# Side-chain swaps in a minibinder against an Acinetobacter nitroreductase family protein

The target was a nitroreductase family protein from the Acinetobacter calcoaceticus/baumannii complex.

Target sequence: MFEFAHLSSRNLNYSDDPAYFNGLENESFEPIENSKIKEIDEKNASNYYYLNSDLDDISGEDILHGIIGRRSFQPFYKKEFNQNDIDSILWFSNQYARKRGTKIFESSDRDSVYDSAFSALHTYIVIYKDLLILDQVLSAGCYYYDLNKHALILIREGNYKKEVAKLAIGQKRAAGGLATIIIAADLEKYSTVYKHERSYRNLLINTAQLCQFYLVQATIKGFNTFITPAILDEEMADFLDLSDNIPLYIAAIG

Starting binder: SIKDDLNDYVDDPIEMAAILTIIPLVELIAEDDDQFDSFVDDVIDYAKDNGSLTRDDVVDILKRH

This is the structural model for those sequences.
């Protein structure tokens, strides 16, 4: 648990747990050896897809639109991602979720605790059509987002639209867009940040906050959005190949 | 803290998360600290006066600013 959470939150170095990647490679990935995982930690690897870091800042008018214009239960209508859409949504959501200096986080101790709480959250994104990002072809599949490297790691290749809908307790809208974001939490890491008696409510709030940032950023890019906490927990954990982390929220964009 | 101030008026963690997402984003777009403080004060005052607070309430307050 702790070692997996540490590896998941800091970098792509799965080299200290070769059994984890051997299982994933045998089930869902193109052939990748544990030596390639060490290369991911040091160099680009075949399953590691860097996202565009050269992104324009989000204007105040865009932020206002993202707050006011965000709606659930609207029909998904987008047919493709535009350039930098995924890159921007993943990047800015996590930067804003971790940004401090507001009255809501006036204490330096609170700001530090808040940043640490978000580091216990892990983002997965299921993509239903092949994408071109920085001249890289990303196959349809399930990806882990490495915030530190601003990169996606392929977990499972394939079109998982039906599986995601099933995992969302039959809600077709959860897989009805161009992509589905799934957030999982490291309970052990999170409980080191908050006192035990209050940690679960705060975990739900913080996880939903990250999800809300994704929805706001998707709205800025012109997508409709859908969010649900209704998940087949154990089946989703198996789908994402989680050991001790728990899946908490699903966000669809499209 | 704002989260502590609002905790008695928002039961649903998802609703709280939506509210707590809006507030720091408003800080980024506010013209100055006085405008932001006025917004936050209005949110807290509404919650106390109404006895509850939703995301839509916060959005309505934002639209007035």
């Amino acid at each position: 648990m702790f070692e997996f959470a540490h590896l998941s939150s800091r970098n792509l170095n799965y080299s200290d747990d070769p059994a984890y990647f051997n299982g994933l490679e045998n089930e869902s990935f193109e052939p990748i050896e544990n030596s390639k995982i060490k290369e991911i930690d040091e160099k680009n690897a075949s399953n590691y897809y860097y996202l565009n870091s050269d992104l324009d800042d989000i204007s105040g008018e865009d932020i206002l639109h993202g707050i006011i214009g965000r709606r659930s239960f609207q029909p998904f209508y987008k047919k493709e991602f535009n350039q930098n859409d995924i890159d921007s949504i993943l990047w800015f959501s996590n930067q804003y979720a971790r940004k401090r200096g507001t009255k809501i986080f006036e204490s330096s101790d609170r700001d530090s605790v808040y940043d640490s709480a978000f580091s216990a959250l892990h983002t997965y994104i299921v993509i239903y059509k092949d994408l071109l990002i920085l001249d890289q072809v990303l196959s349809a599949g399930c990806y882990y987002y490495d915030l530190n490297k601003h990169a996606l790691i392929l977990i499972r290749e394939g079109n998982y639209k039906k599986e995601v809908a099933k995992l969302a307790i039959g809600q077709k809208r959860a897989a009805g867009g161009l992509a589905t974001i799934i957030i999982a939490a490291d309970l052990e890491k999170y409980s080191t940040v908050y006192k035990h008696e209050r940690s679960y409510r705060n975990l739900l709030i913080n996880t939903a906050q990250l999800c809300q940032f994704y929805l706001v950023q998707a709205t800025i890019k012109g997508f409709n959005t859908f969010i649900t906490p209704a998940i087949l927990d154990e089946e989703m954990a198996d789908f994402l190949d989680l050991s001790d982390n728990i899946p908490l929220y699903i966000a669809a964009i499209g | 803290s704002i989260k502590d101030d609002l905790n008695d008026y928002v039961d649903d963690p998802i609703e709280m998360a939506a509210i707590l997402t809006i507030i720091p984003l408003v800080e980024l777009i506010a013209e100055d600290d006085d405008q932001f403080d006025s917004f936050v004060d209005d949110v807290i005052d509404y919650a106390k006066d109404n006895g509850s607070l939703t995301r839509d309430d916060v959005v309505d307050i934002l639209k007035r600013h």

All structures and outcomes here were computed, so gains and losses describe predictions and not measured binding.

1. L62->D ranked far worse than the starting binder, which served as the template, meaning the best design so far. In binder helix 4, the leucine had rested against target L64 and I67; with aspartate, the binder could not be placed reliably. Burying a carboxylate against two hydrocarbon side chains was probably too costly.

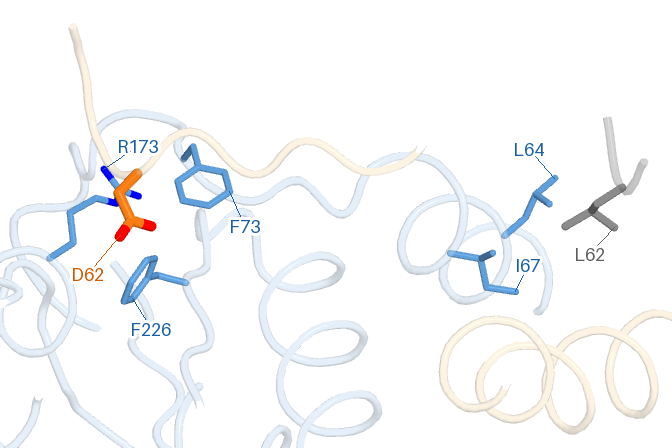
L62->D overlaid on the template's pose near target L64 and I67, with the old side chain gray, the new one orange and target residues blue. In every panel, a dashed line is a polar contact in that particular model; the text goes by what most predictions agree on, which may be fewer bonds.

2. A17->D brought a large predicted loss. The alanine, in binder helix 2, had nestled among target I205, A208 and Q209, whereas the mutant had no dependable binding arrangement. The space probably could not accommodate a larger, charged group.

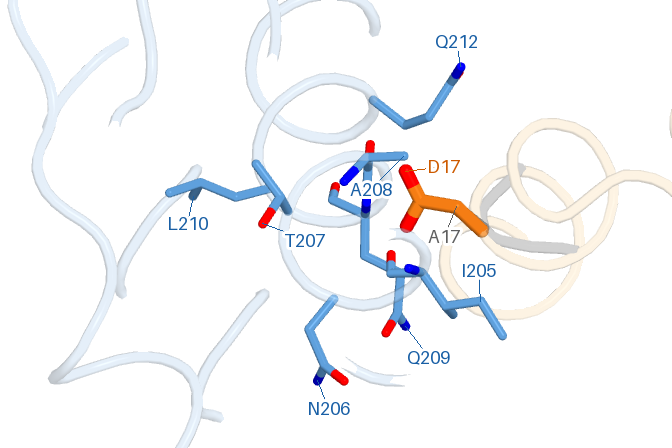
A17->D overlaid on the template's pose beside target I205, A208 and Q209.

3. T21->S and L62->F together ranked far worse. The helix 2 threonine had touched target Q212 and F213, and the leucine target L64 and I67. One swap removed a methyl group and the other added aromatic bulk, but the mutant's placement was uncertain and the pair alone could not apportion the loss.

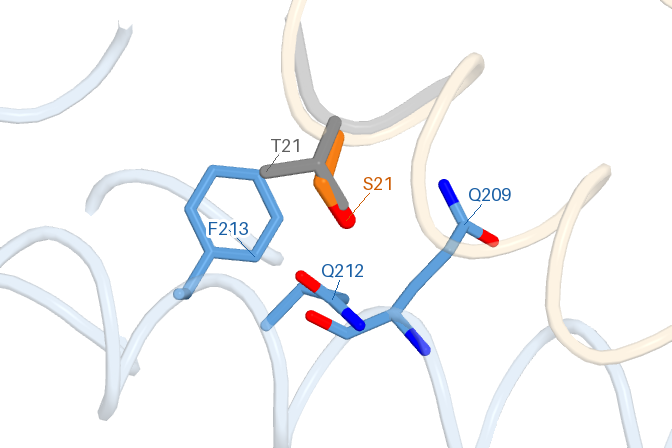
T21->S overlaid on the template's pose beside target Q209, Q212 and F213.

4. With I22->L in helix 2, the binder ranked worse. Isoleucine had leaned on target I67, and its isomer gave no trustworthy model of the complex. Because the two are alike in size and hydrophobicity, the position of the branch may have mattered.

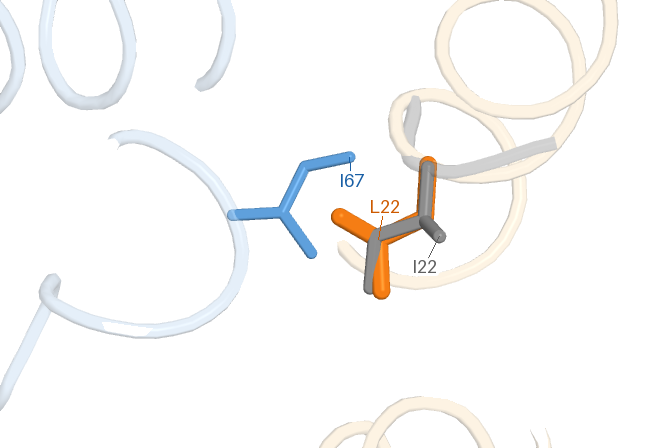
I22->L next to target I67.

5. L25->W produced a predicted loss. This helix 2 leucine had occupied a hydrophobic patch of target I63, I67, Y96, F213 and V216. Tryptophan kept all but V216, while binder L28 lost target I63 and binder L62 lost target I67. The broad indole may have held its neighbors off the surface.

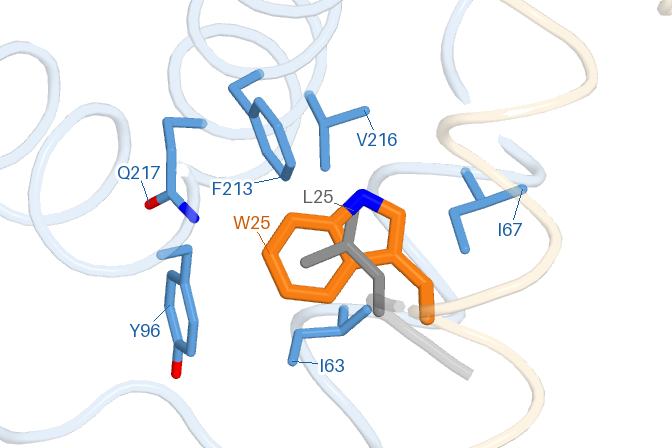
L25->W among target I63, I67, Y96, F213 and V216.

6. P24->Y ranked far better and became the template. Proline had made no consistent target contact, whereas tyrosine lay against target Y96, R100 and F213 and hydrogen-bonded to the backbone of Y96. These additions apparently outweighed the lost contact between binder L28 and target I63. Removing a proline from within helix 2 may also have steadied it.

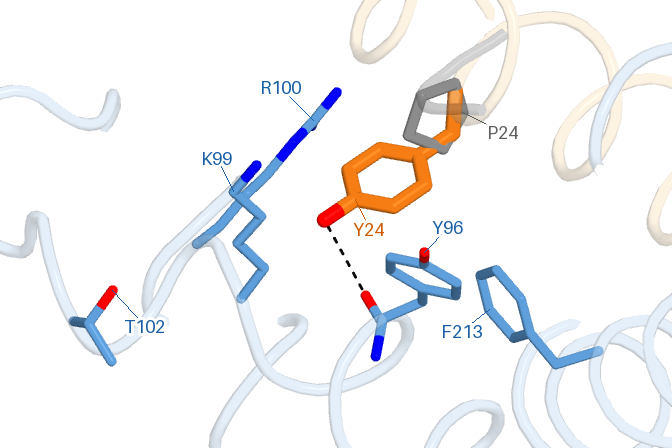
P24->Y near target Y96, R100 and F213.

7. The mutant carrying N7->Q and L25->H ranked worse than the new template. In helix 1, glutamine lost asparagine's hydrogen bond to target R201. Histidine hydrogen-bonded to target Q217 but gave up target I67 and Y96. The binder shifted, its V10 parting from target R201 and its I14 from target P229 and Y249. New hydrogen bonds, including some from binder Y24, apparently did not compensate, though either swap could have caused the loss.

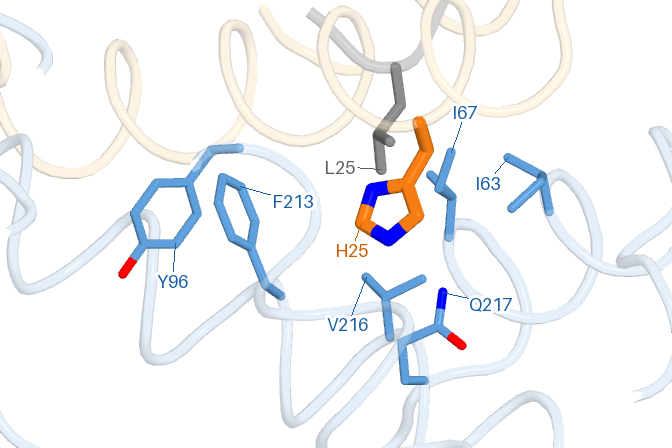
L25->H among target I63, F213, V216 and Q217.

8. A18->T, in helix 2, led to a predicted loss. Threonine retained alanine's packing against target Q212 and added a hydrogen bond to it, while binder R55 gained one to the backbone of target I68. The contacts did not explain the result, although threonine's lower helix propensity offered a possible reason.

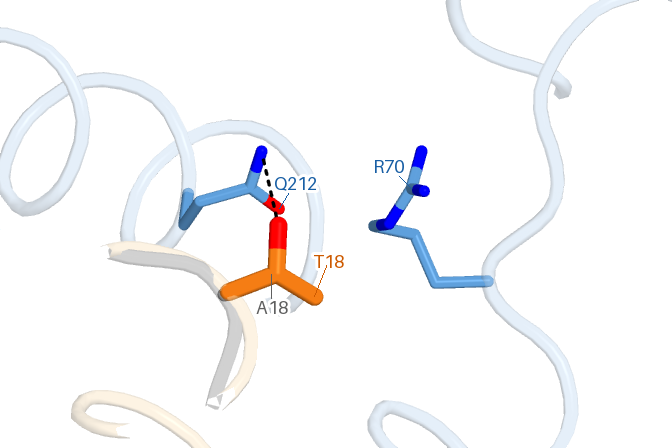
A18->T beside target R70 and Q212.

9. Combining Y24->G with L62->S gave a large predicted loss. Glycine removed the ring that had met target Y96, R100 and F213, and serine put a small polar group where leucine had touched target L64. No reliable placement remained. Both swaps plausibly cost packing, but their shares were unresolved.

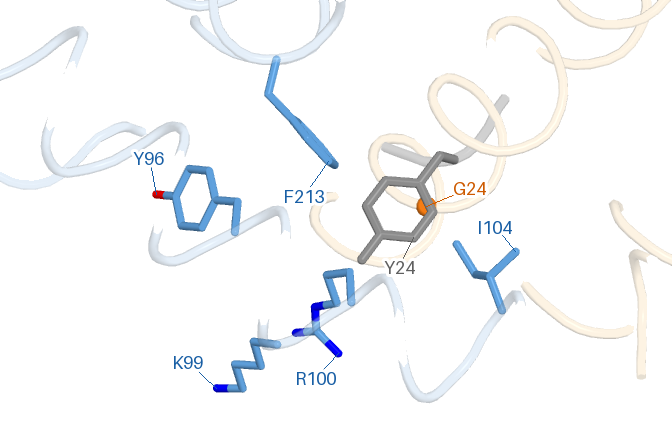
Y24->G near target Y96, R100 and F213.

10. E27->R with I29->L, both in helix 2, ranked worse. Arginine reached target I104 and F105, where glutamate had lacked a regular partner. Leucine kept isoleucine's contacts with target G60 and I63 but lost L64. The binder also moved, and its R55 lost a hydrogen bond to the backbone of target I67. Neither swap could be blamed separately.

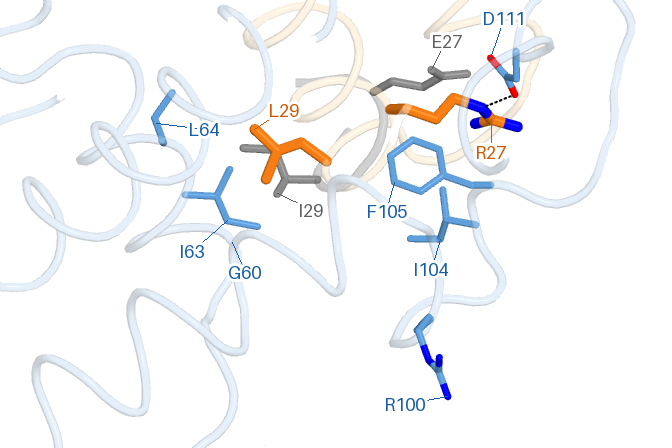
E27->R and I29->L with target G60, I63, L64, I104 and F105.

11. R55->W, in helix 4, ranked far worse. Arginine had hydrogen-bonded to the backbone of target I67, despite lying near the positive charges of target R70 and R71. Tryptophan kept only the packing against R70. The hydrogen bond seemed to be worth more than any relief from repulsion.

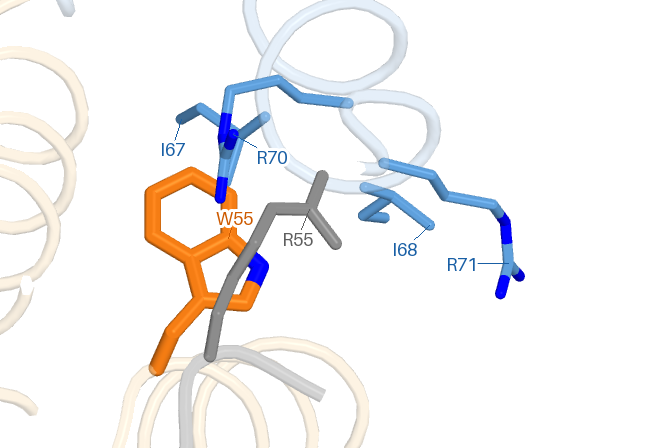
R55->W near target I67, R70 and R71.

12. For I14->F, near the start of helix 2, the prediction was a loss. Both side chains touched target P229 and Y249, but phenylalanine traded target I227 for A208. The branched aliphatic shape may have fitted this recess better than a flat ring.

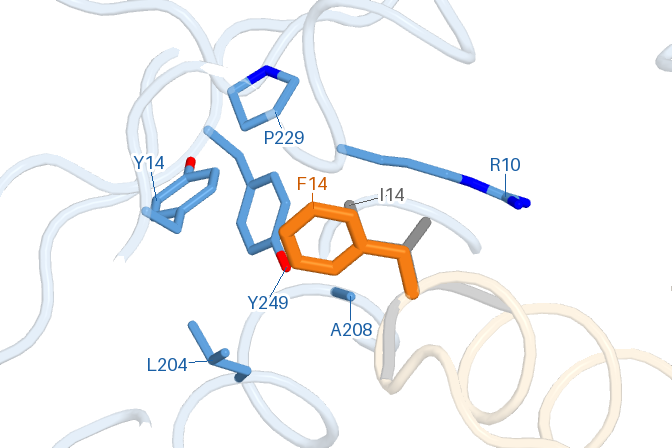
I14->F near target A208, P229 and Y249, with the template overlaid on the mutant's pose.

13. T21->S, now on its own, ranked far worse. Threonine had sat against target Q212 and F213, while serine left the binder's position in doubt. Since both carry a hydroxyl, the result pointed to threonine's methyl group. This swap might also have sufficed to cause the loss in mutant 3.

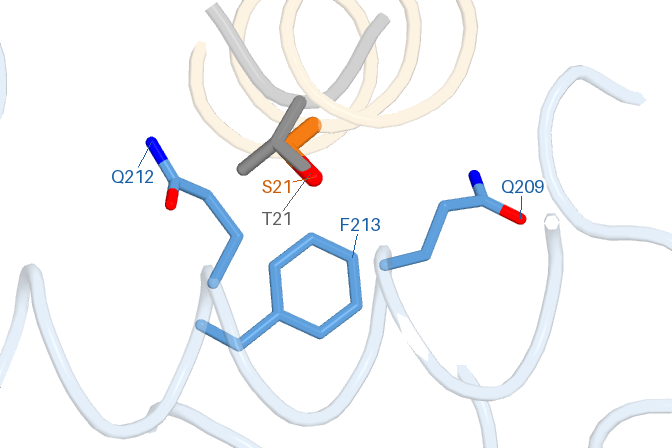
T21->S beside target Q209, Q212 and F213.

14. A17->G yielded a predicted gain and joined Y24 in the template. Alanine had pressed against target A208 and Q209; glycine only grazed these and target I205 and Q212. The binder shifted, and its T21 gained a hydrogen bond to the backbone of target Q209. Together with the aspartate mutant, this suggested that minimal bulk let helix 2 settle more favorably.

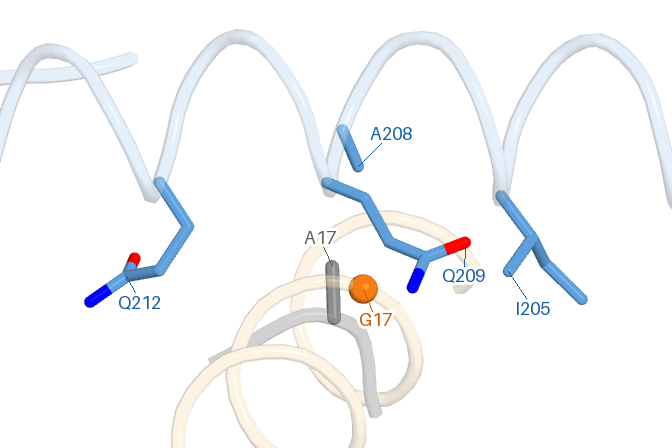
A17->G facing target I205, A208, Q209 and Q212.

15. N7->D paired with F36->D ranked far worse. Binder D7 replaced a hydrogen bond to target R201 with salt bridges to target R198 and R201. However, the binder moved, losing hydrogen bonds from its K3 and T21 to target N202 and Q209, and the contact of its I22 with target I67. Binder position 36, in helix 3, had no lasting target contact in either form. A charge there may have disturbed the binder's own fold, but neither swap was tested alone.

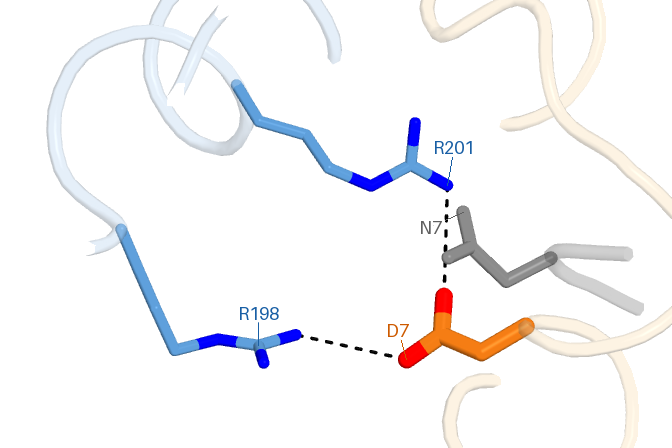
N7->D near target R198 and R201.

16. I22->T with E27->Q ranked better, and both swaps entered the template. Threonine merely brushed target I67 and Q212, where isoleucine had packed against I67. Binder position 27 had no consistent target partner before or after. The contacts left the gain unexplained, and neither swap could take sole credit. Unlike the leucine of mutant 4, threonine did preserve isoleucine's beta branch.

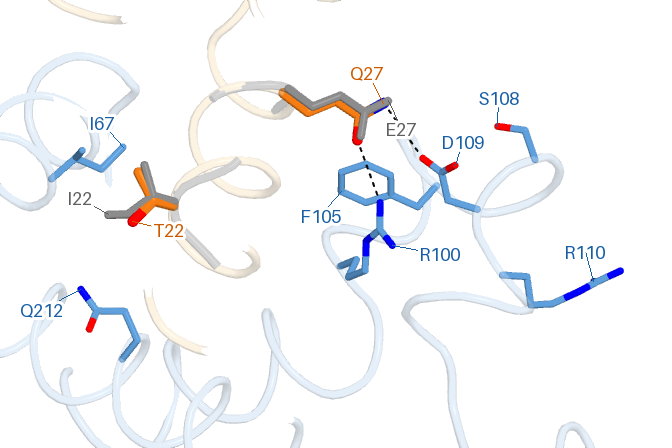
I22->T and E27->Q with target I67, R100, F105 and Q212.

17. A18->G left the ranking essentially unchanged and was not carried forward. Alanine's packing against target Q212 gave way to glancing contact with target A208 and Q212. Binder R55 now reached target Q212, perhaps compensating, while binder K63 came near the like charge of target R71.

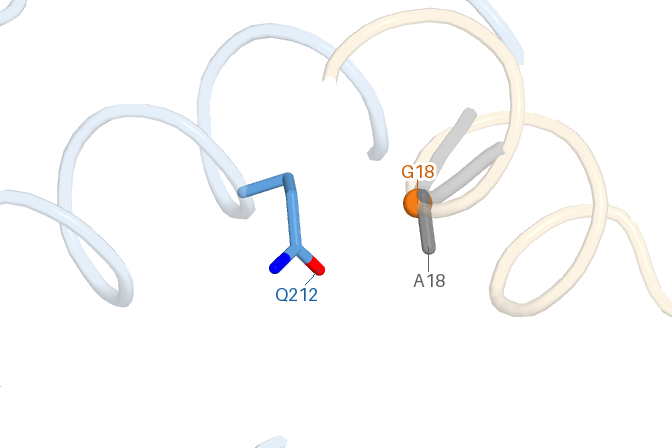
A18->G beside target Q212.

The best design was mutant 16, which carried A17->G, I22->T, P24->Y and E27->Q. It ranked far better than the starting binder, and its interface was predicted with confidence.

Final binder: SIKDDLNDYVDDPIEMGAILTTIYLVQLIAEDDDQFDSFVDDVIDYAKDNGSLTRDDVVDILKRH

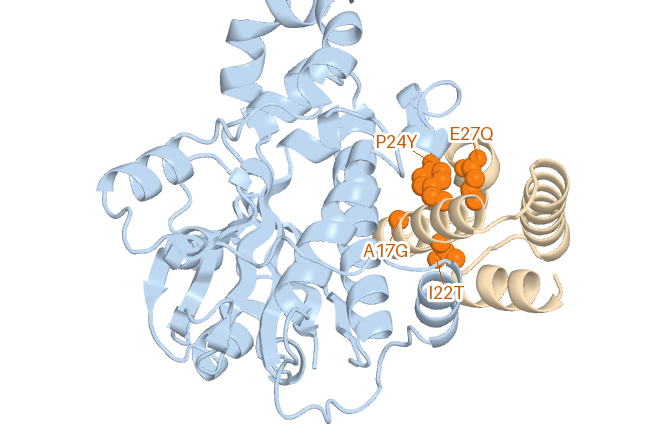
The whole final complex, with the target pale blue, the binder pale orange and the side chains that differ from the start as orange spheres.

Against this target, the predictions favored a closely fitted, largely nonpolar face on binder helix 2. Binder I14 suited target I227, P229 and Y249, and binder L25 suited target I63, I67, F213 and V216; a large aromatic ranked worse at either site. Where the helix passed target A208 to F213, the preferred binder residues were glycine at 17, alanine or glycine at 18, and threonine at 21. Tyrosine was strongly favored over proline at binder position 24, although it was not among the final model's steady contacts, so part of its value may have lain within the helix. Binder T22 and Q27 were supported only as a pair.

Around that face, the favored design kept binder I29 and L62 against target L64, with hydrogen bonds from binder K3 to target N202, binder N7 to target R201, and binder R55 to the backbone of target I67. The predictions argued against aspartate at binder positions 17 and 62, serine at 21 and tryptophan at 55. They also cautioned against judging a swap by a new hydrogen bond or salt bridge alone, since several mutants gained one and still ranked worse.